Side-chain substitutions in a minibinder against a ribosomal subunit interface protein

The target is the ribosomal subunit interface protein from the Parcubacteria group.

Target sequence: MTIRINTQNITLAPDVQAYIEEKINKVTHILEPLGAYVRITKNTHHRKGNVLSMEVELHVPKKIIKATVQNFSDIHAGVDLVREKLRKQISKYKARTKSSGTKRLNQ

Starting binder sequence: NNLLNQPVSRREISDQVDAMLDILGGVEGDPEGQERLRTDPAFRREAEAVLARGREIYARLLGRNPELERVFEPSIADLERLLRAAQ

The predicted pose of the binder on its target:
Amino acid sequence: MTIRINTQNITLAPDVQAYIEEKINKVTHILEPLGAYVRITKNTHHRKGNVLSMEVELHVPKKIIKATVQNFSDIHAGVDLVREKLRKQISKYKARTKSSGTKRLNQ
Amino acid sequence: NNLLNQPVSRREISDQVDAMLDILGGVEGDPEGQERLRTDPAFRREAEAVLARGREIYARLLGRNPELERVFEPSIADLERLLRAAQ
């Protein structure tokens, strides 16, 4: 899977980029998406410190799974926040897919 | 003024999140995974250990790191629900 990271108003150190790639790969590997797109934006219109947002799109067959987190200051925490949201959406996507093809034990 | 100051490293936090997401990923939306929690004692004990560690880390974060509290809280709640349902 290819992960593309785009940033606005922030520069990521290589170890931070590697961290993002590692953690996104871990939460998404069960789906094996066609691609993952990460957008990280620092909001510079507010003077109350660093206000970051992160958006992740997972491109799977016939669907885009998208999660957005906002108003965080630590990129590592932001990655964990977005992984928590992705987990729930992946679970729902899997439930729909497995429900149509899964054999039930009490049939 | 927490006298039992036991800091949790960023890597330790992220690895615990990985562990919780791995259990949840194998069980949520997956009837076979949910049955495994009921019928496989080794898997159930693994999930319980992951939950216990998650609770321990959450307790050390509480009141100090709102961002990480929001990371841990939903995963802990969902693990508790799934394990309770498997009893």

Every structure and binding outcome here comes from computation, and none from experimental measurement.

1. The first variant is D18A+L68M. Binder D18, in helix 1, forms salt bridges with target K23, K26 and R83, while L68, in helix 4, grazes target A77. The modelled interface deteriorates sharply. M68 rests against target A77 and D80, but alanine gives up all three salt bridges, and binder R11 and D15 lose theirs too. Leaving that basic patch unpaired is the likely cost.

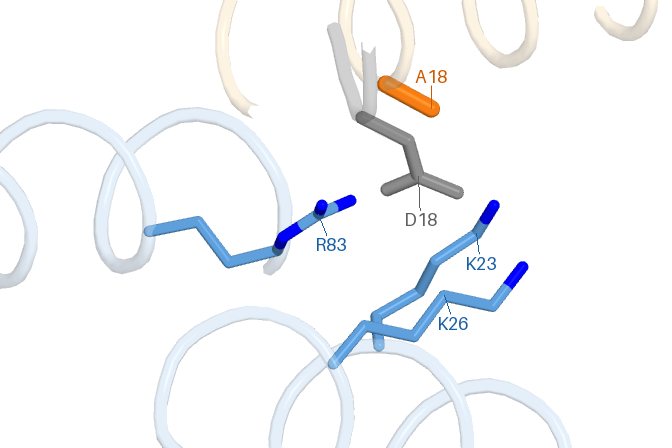
D18A beside target K23, K26 and R83, with the old side chain gray, the new one orange and target residues blue. Here and below, any dashes link polar atoms that lie close in one sampled model; a bond that most other predictions lack is treated as absent in the text.

2. L24Y+R70E changes a helix 1 leucine lying against target R87 and a helix 4 arginine that brushes target L81. This variant is inferior by the score. Both new residues keep those contacts, but binder S14 loses its hydrogen bond to target Y19, and binder D15 its salt bridge to target K23. Helix 1 may sit less well, despite added contacts from the loop.

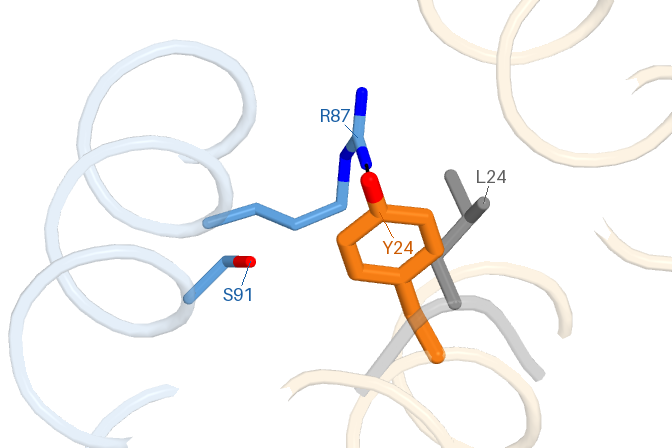
L24Y with target R87 and S91.

3. In E28P+L68M, the binder's loop glutamate starts out paired with target R87, and L68 is at the fringe of target A77. The result is a predicted loss. M68 meets A77 more fully, while P28 only skims target R87 and S91, and binder G25 loses its backbone hydrogen bond to target K94. Proline removes a charge and may also distort the loop.

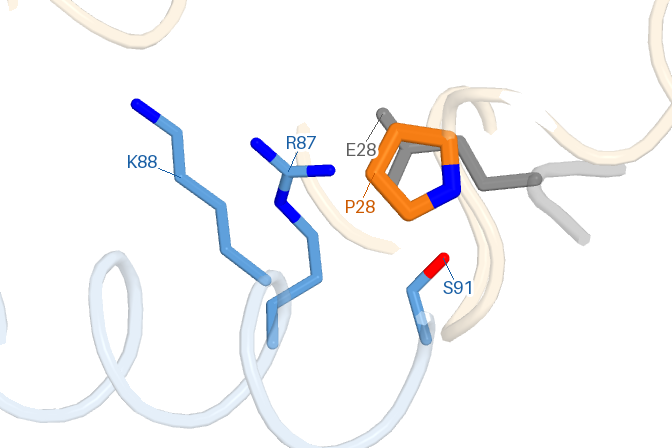
E28P with target R87, K88 and S91.

4. L21D+V71A replaces a helix 1 leucine packed against target R83 and R87 and a helix 4 valine packed against target D80 and L81. The pair is computed to be strongly unfavorable. D21 forms salt bridges with both arginines and A71 retains the valine's partners, so the contacts do not explain the loss. Reduced nonpolar bulk at binder position 71 is one possibility.

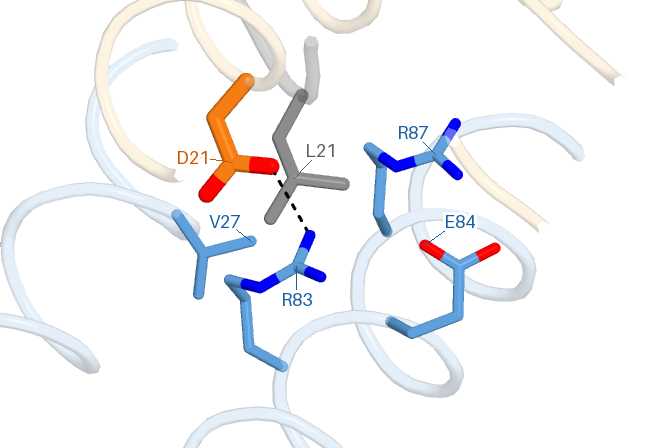
L21D with target V27, R83, E84 and R87.

5. L21K+P74V alters the same leucine beside target R83 and R87, along with a helix 4 proline resting on target E84. A large predicted loss follows. The binder cannot be placed reliably, so its new contacts are unknown. Repulsion between lysine and the target's arginines is plausible, though P74V may contribute.

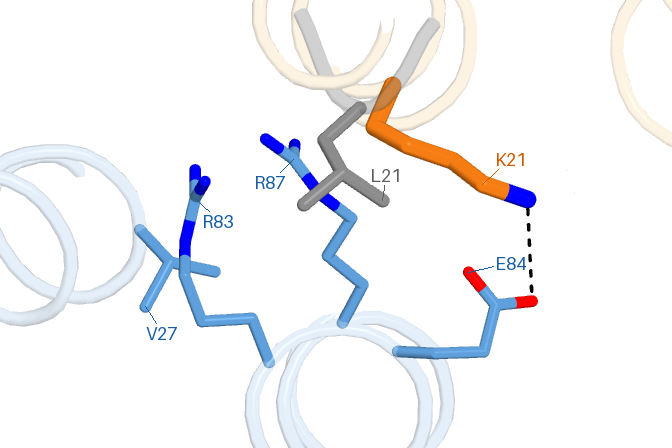
L21K with target V27, R83, E84 and R87.

6. Both substitutions in V71F+D78G lie in helix 4, where V71 contacts target D80 and L81, and D78 pairs with target R87 near target E84. The variant is far inferior by the score, and its binding geometry is uncertain. Phenylalanine may be too bulky here, while glycine removes a charge and tends to loosen helices.

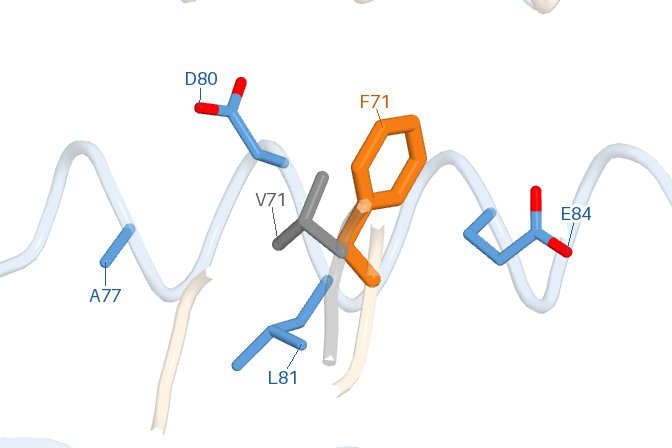
V71F with target A77, D80, L81 and E84.

7. Next is S14M+E28Q. Binder S14, in helix 1, hydrogen-bonds to target Y19, K23 and R83, and binder E28 pairs with target R87. The modelled interface deteriorates greatly, leaving no trustworthy arrangement to inspect. Methionine cannot reproduce serine's hydrogen bonds and glutamine cannot form a salt bridge, so either could be responsible.

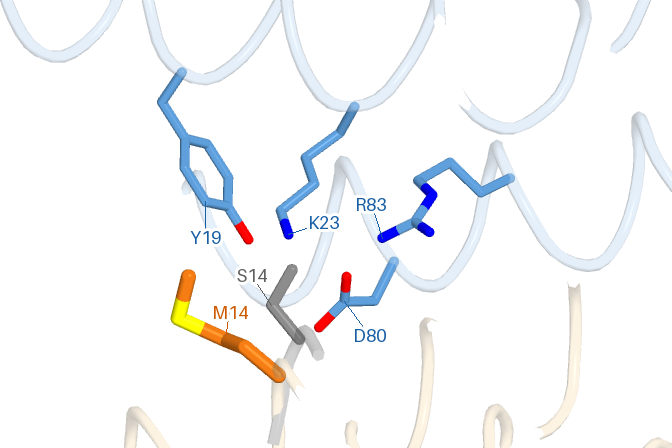
S14M with target Y19, K23, D80 and R83.

8. D18Y+E67M exchanges two binder acids: D18, paired with target K23, K26 and R83, and helix 4 residue E67, which lies against target F72 and hydrogen-bonds to target S73. The predicted loss is large. No dependable complex emerges, perhaps because both helices lose a polar anchor at once. The starting design is still the parent sequence.

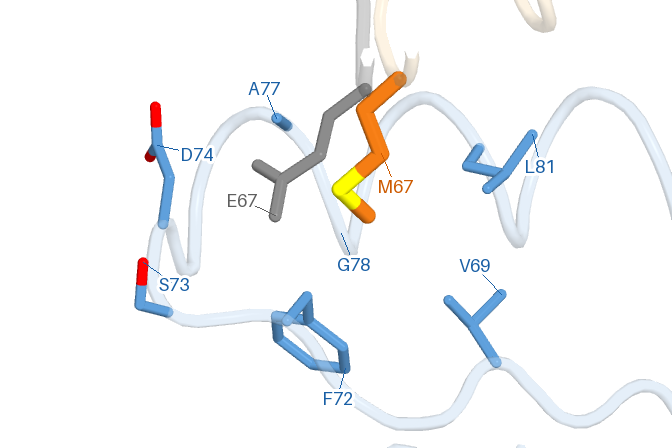
E67M with target V69, F72, S73, D74, A77, G78 and L81.

9. S14D+L21M revisits the serine bonded to target Y19, K23 and R83 and the leucine against target R83 and R87. The modelled interface improves, and this variant becomes the parent sequence. D14 keeps the Y19 contacts despite approaching the acidic target D80, M21 extends its packing to target E84, and the backbone of binder G29 bonds to target S91. Broader packing or an extra acid near the basic patch may outweigh the salt bridges lost by binder R11 and D15.

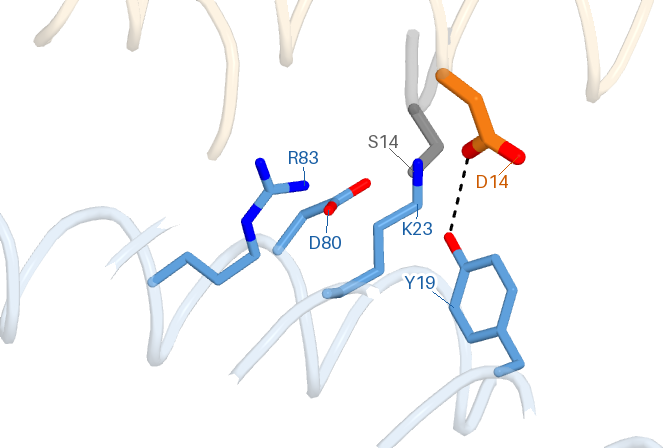
S14D with target Y19, K23, D80 and R83.

10. I13L+D14A changes neighbors in helix 1: I13 just reaches target D80, and D14 packs and hydrogen-bonds with target Y19. Relative to the new parent sequence, the change is computed to be unfavorable. L13 makes no lasting contact, and A14 only brushes target Y19 and K23. The missing Y19 interaction is the simplest explanation.

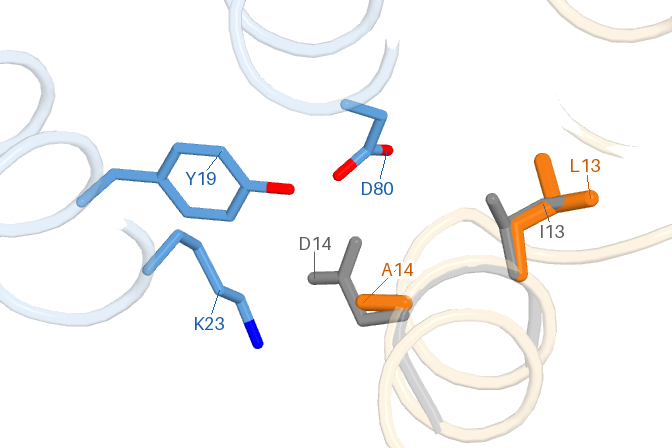
D14A and I13L with target Y19, K23 and D80.

11. M21Q+P74N puts amides in place of the methionine spanning target R83, E84 and R87 and the proline on target E84. By the score, it is far inferior. Q21 hydrogen-bonds to R87 and N74 to E84, but binder S75 loses its bond to E84 and binder E67 its packing with target A77. The new hydrogen bonds apparently do not repay what is disturbed.

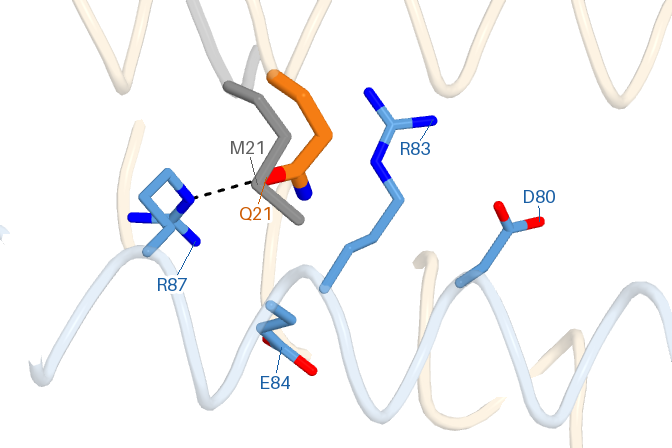
M21Q with target D80, R83, E84 and R87.

12. In V17R+E67S, the original helix 1 valine sits against target D80, while the glutamate contacts target F72, S73 and A77. The modelled interface deteriorates. R17 bonds to the backbone of D80 and pairs with target E84, but approaches the positive target R83. S67 has no stable partner, suggesting that serine is too short to reach the target.

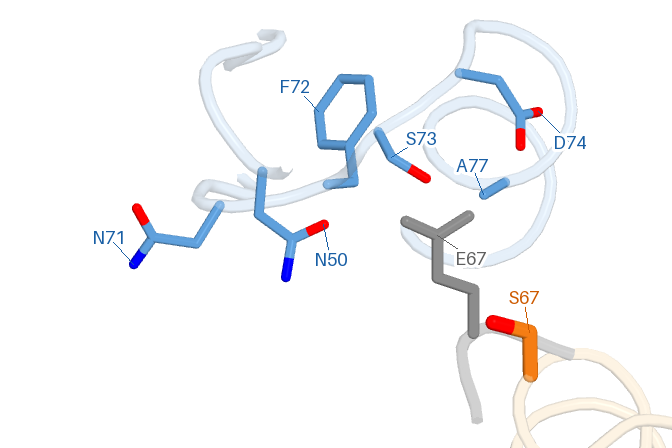
E67S with target N50, N71, F72, S73, D74 and A77.

13. R10M+D78T replaces a helix 1 arginine resting on target H76 and an aspartate that now pairs with target R87 and K88. The combination is computed to be highly unfavorable. M10 still meets H76, whereas T78 scarcely reaches R87. The lost salt bridges seem the likelier cause, although neither substitution is tested alone.

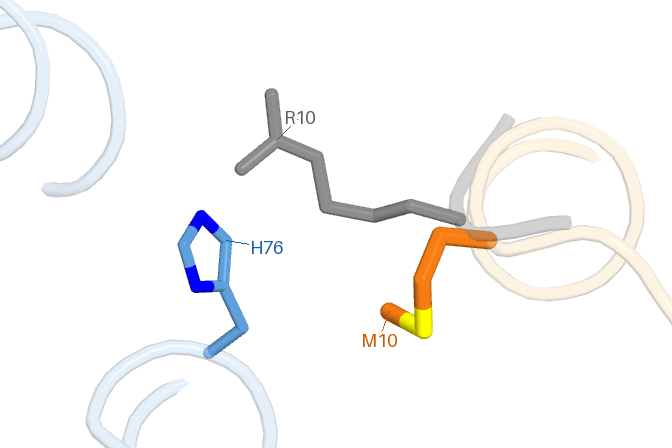
R10M with target H76.

14. P31L+R70F involves a helix 2 proline with no regular target contact and the arginine now lying against target L81. The modelled interface is essentially unchanged in quality, and the parent sequence is retained. L31 grazes target K98, and F70 grazes target L81 and E84. Such marginal contacts may explain the tolerance.

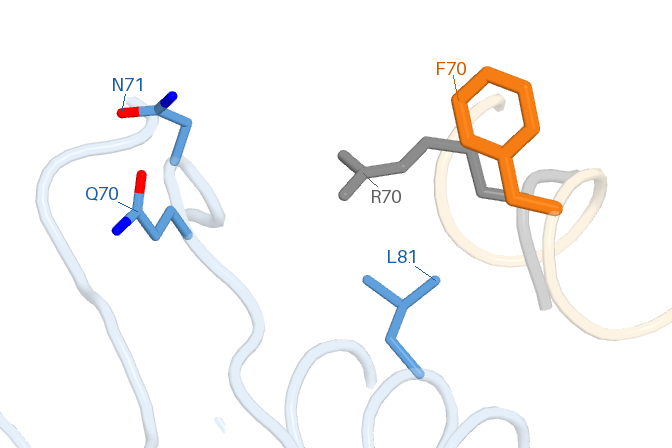
R70F with target Q70, N71 and L81.

15. V17E+G29Q changes the valine on target D80 and the loop glycine whose backbone bonds to target S91. There is a large predicted loss. E17 gains a salt bridge with target K23 but presses its negative charge against D80, and Q29 trades the backbone bond for packing with S91. Charge repulsion and a less flexible loop could both matter.

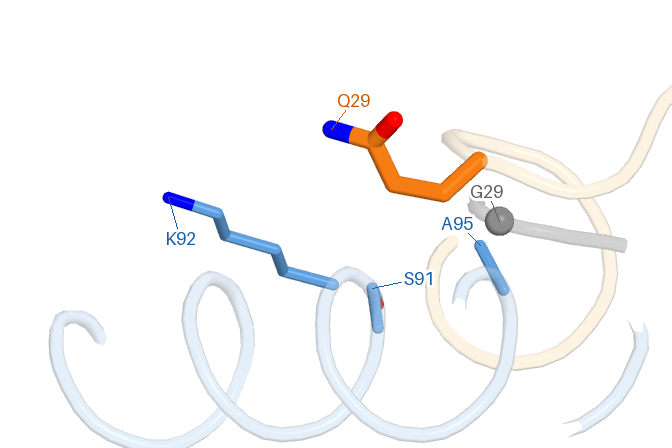
G29Q with target S91, K92 and A95.

16. M21D+S75R replaces the methionine across target R83, E84 and R87 and a helix 4 serine bonded to target E84. The variant is superior by the score and becomes the parent sequence. D21 pairs with R83 and R87, and R75, though near those positive charges, hydrogen-bonds to the backbone of target D80. Binder E28 gains a salt bridge with target K88 as several other loop contacts disappear. Charge complementarity probably helps, but D21 makes the same bridges in variant 4, so the accompanying residues appear to matter.

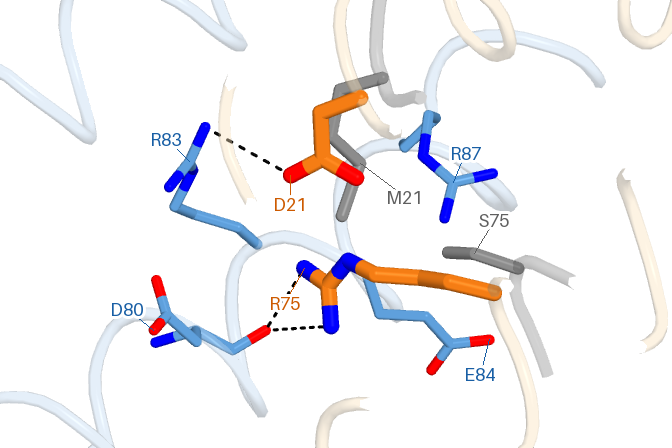
M21D and S75R with target D80, R83, E84 and R87.

17. D18E+V71I adds one carbon each to the acid paired with target K23, K26 and R83 and the valine against target A77, D80 and L81. The outcome is a predicted loss. Both residues keep their partners, although E18 lacks the earlier packing with K26 and binder E67 loses a hydrogen bond to the backbone of target D74. These small differences explain little, but may reflect a fit sensitive to size.

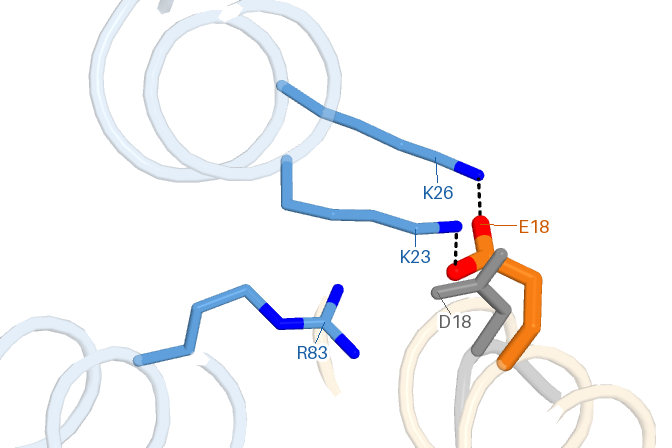
D18E with target K23, K26 and R83.

The best design is variant 16, which carries S14D+L21D+S75R relative to the start. It is far superior to the starting design by the score, and its interface is predicted with confidence.

Final binder sequence: NNLLNQPVSRREIDDQVDAMDDILGGVEGDPEGQERLRTDPAFRREAEAVLARGREIYARLLGRNPELERVFEPRIADLERLLRAAQ

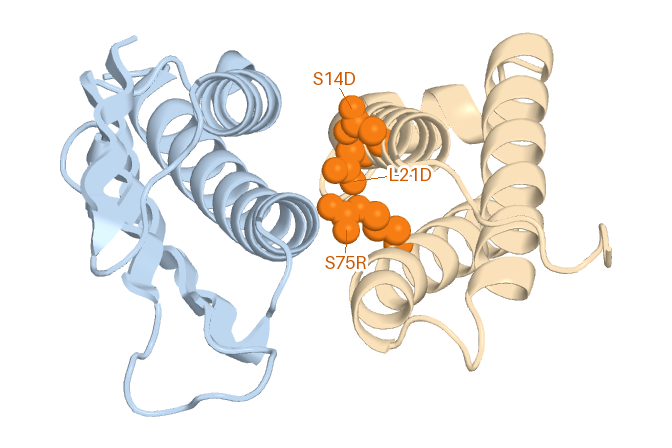
The whole final complex, with the target pale blue, the binder pale orange and side chains that differ from the start as orange spheres.

The predictions favor a binder that lines up acids along the target's basic residues. On helix 1, D14 meets target Y19 and K23, D18 meets target K23, K26 and R83, and D21 meets target R83 and R87. Binder E28 and D78 extend this pattern over target R87 and K88. Binder position 21 also accommodates leucine or methionine, and aspartate there is favored only in the variant that also has D14, V71 and R75.

On helix 4, the models favor a glutamate at position 67 that reaches target F72 and S73, a compact valine at 71 against target A77, D80 and L81, and proline at 74 on target E84. Alongside binder D21, arginine at 75 supplies a bond to the target backbone. Binder V17 and L24 add nonpolar packing against target D80 and R87, respectively.

The predictions disfavor variants that remove the binder's acids at 14, 18, 28, 67 or 78, put either charge at 17, place lysine or glutamine at 21, or resize the side chains at 18 and 71. Because every variant changes two residues, these preferences for individual positions remain inferences.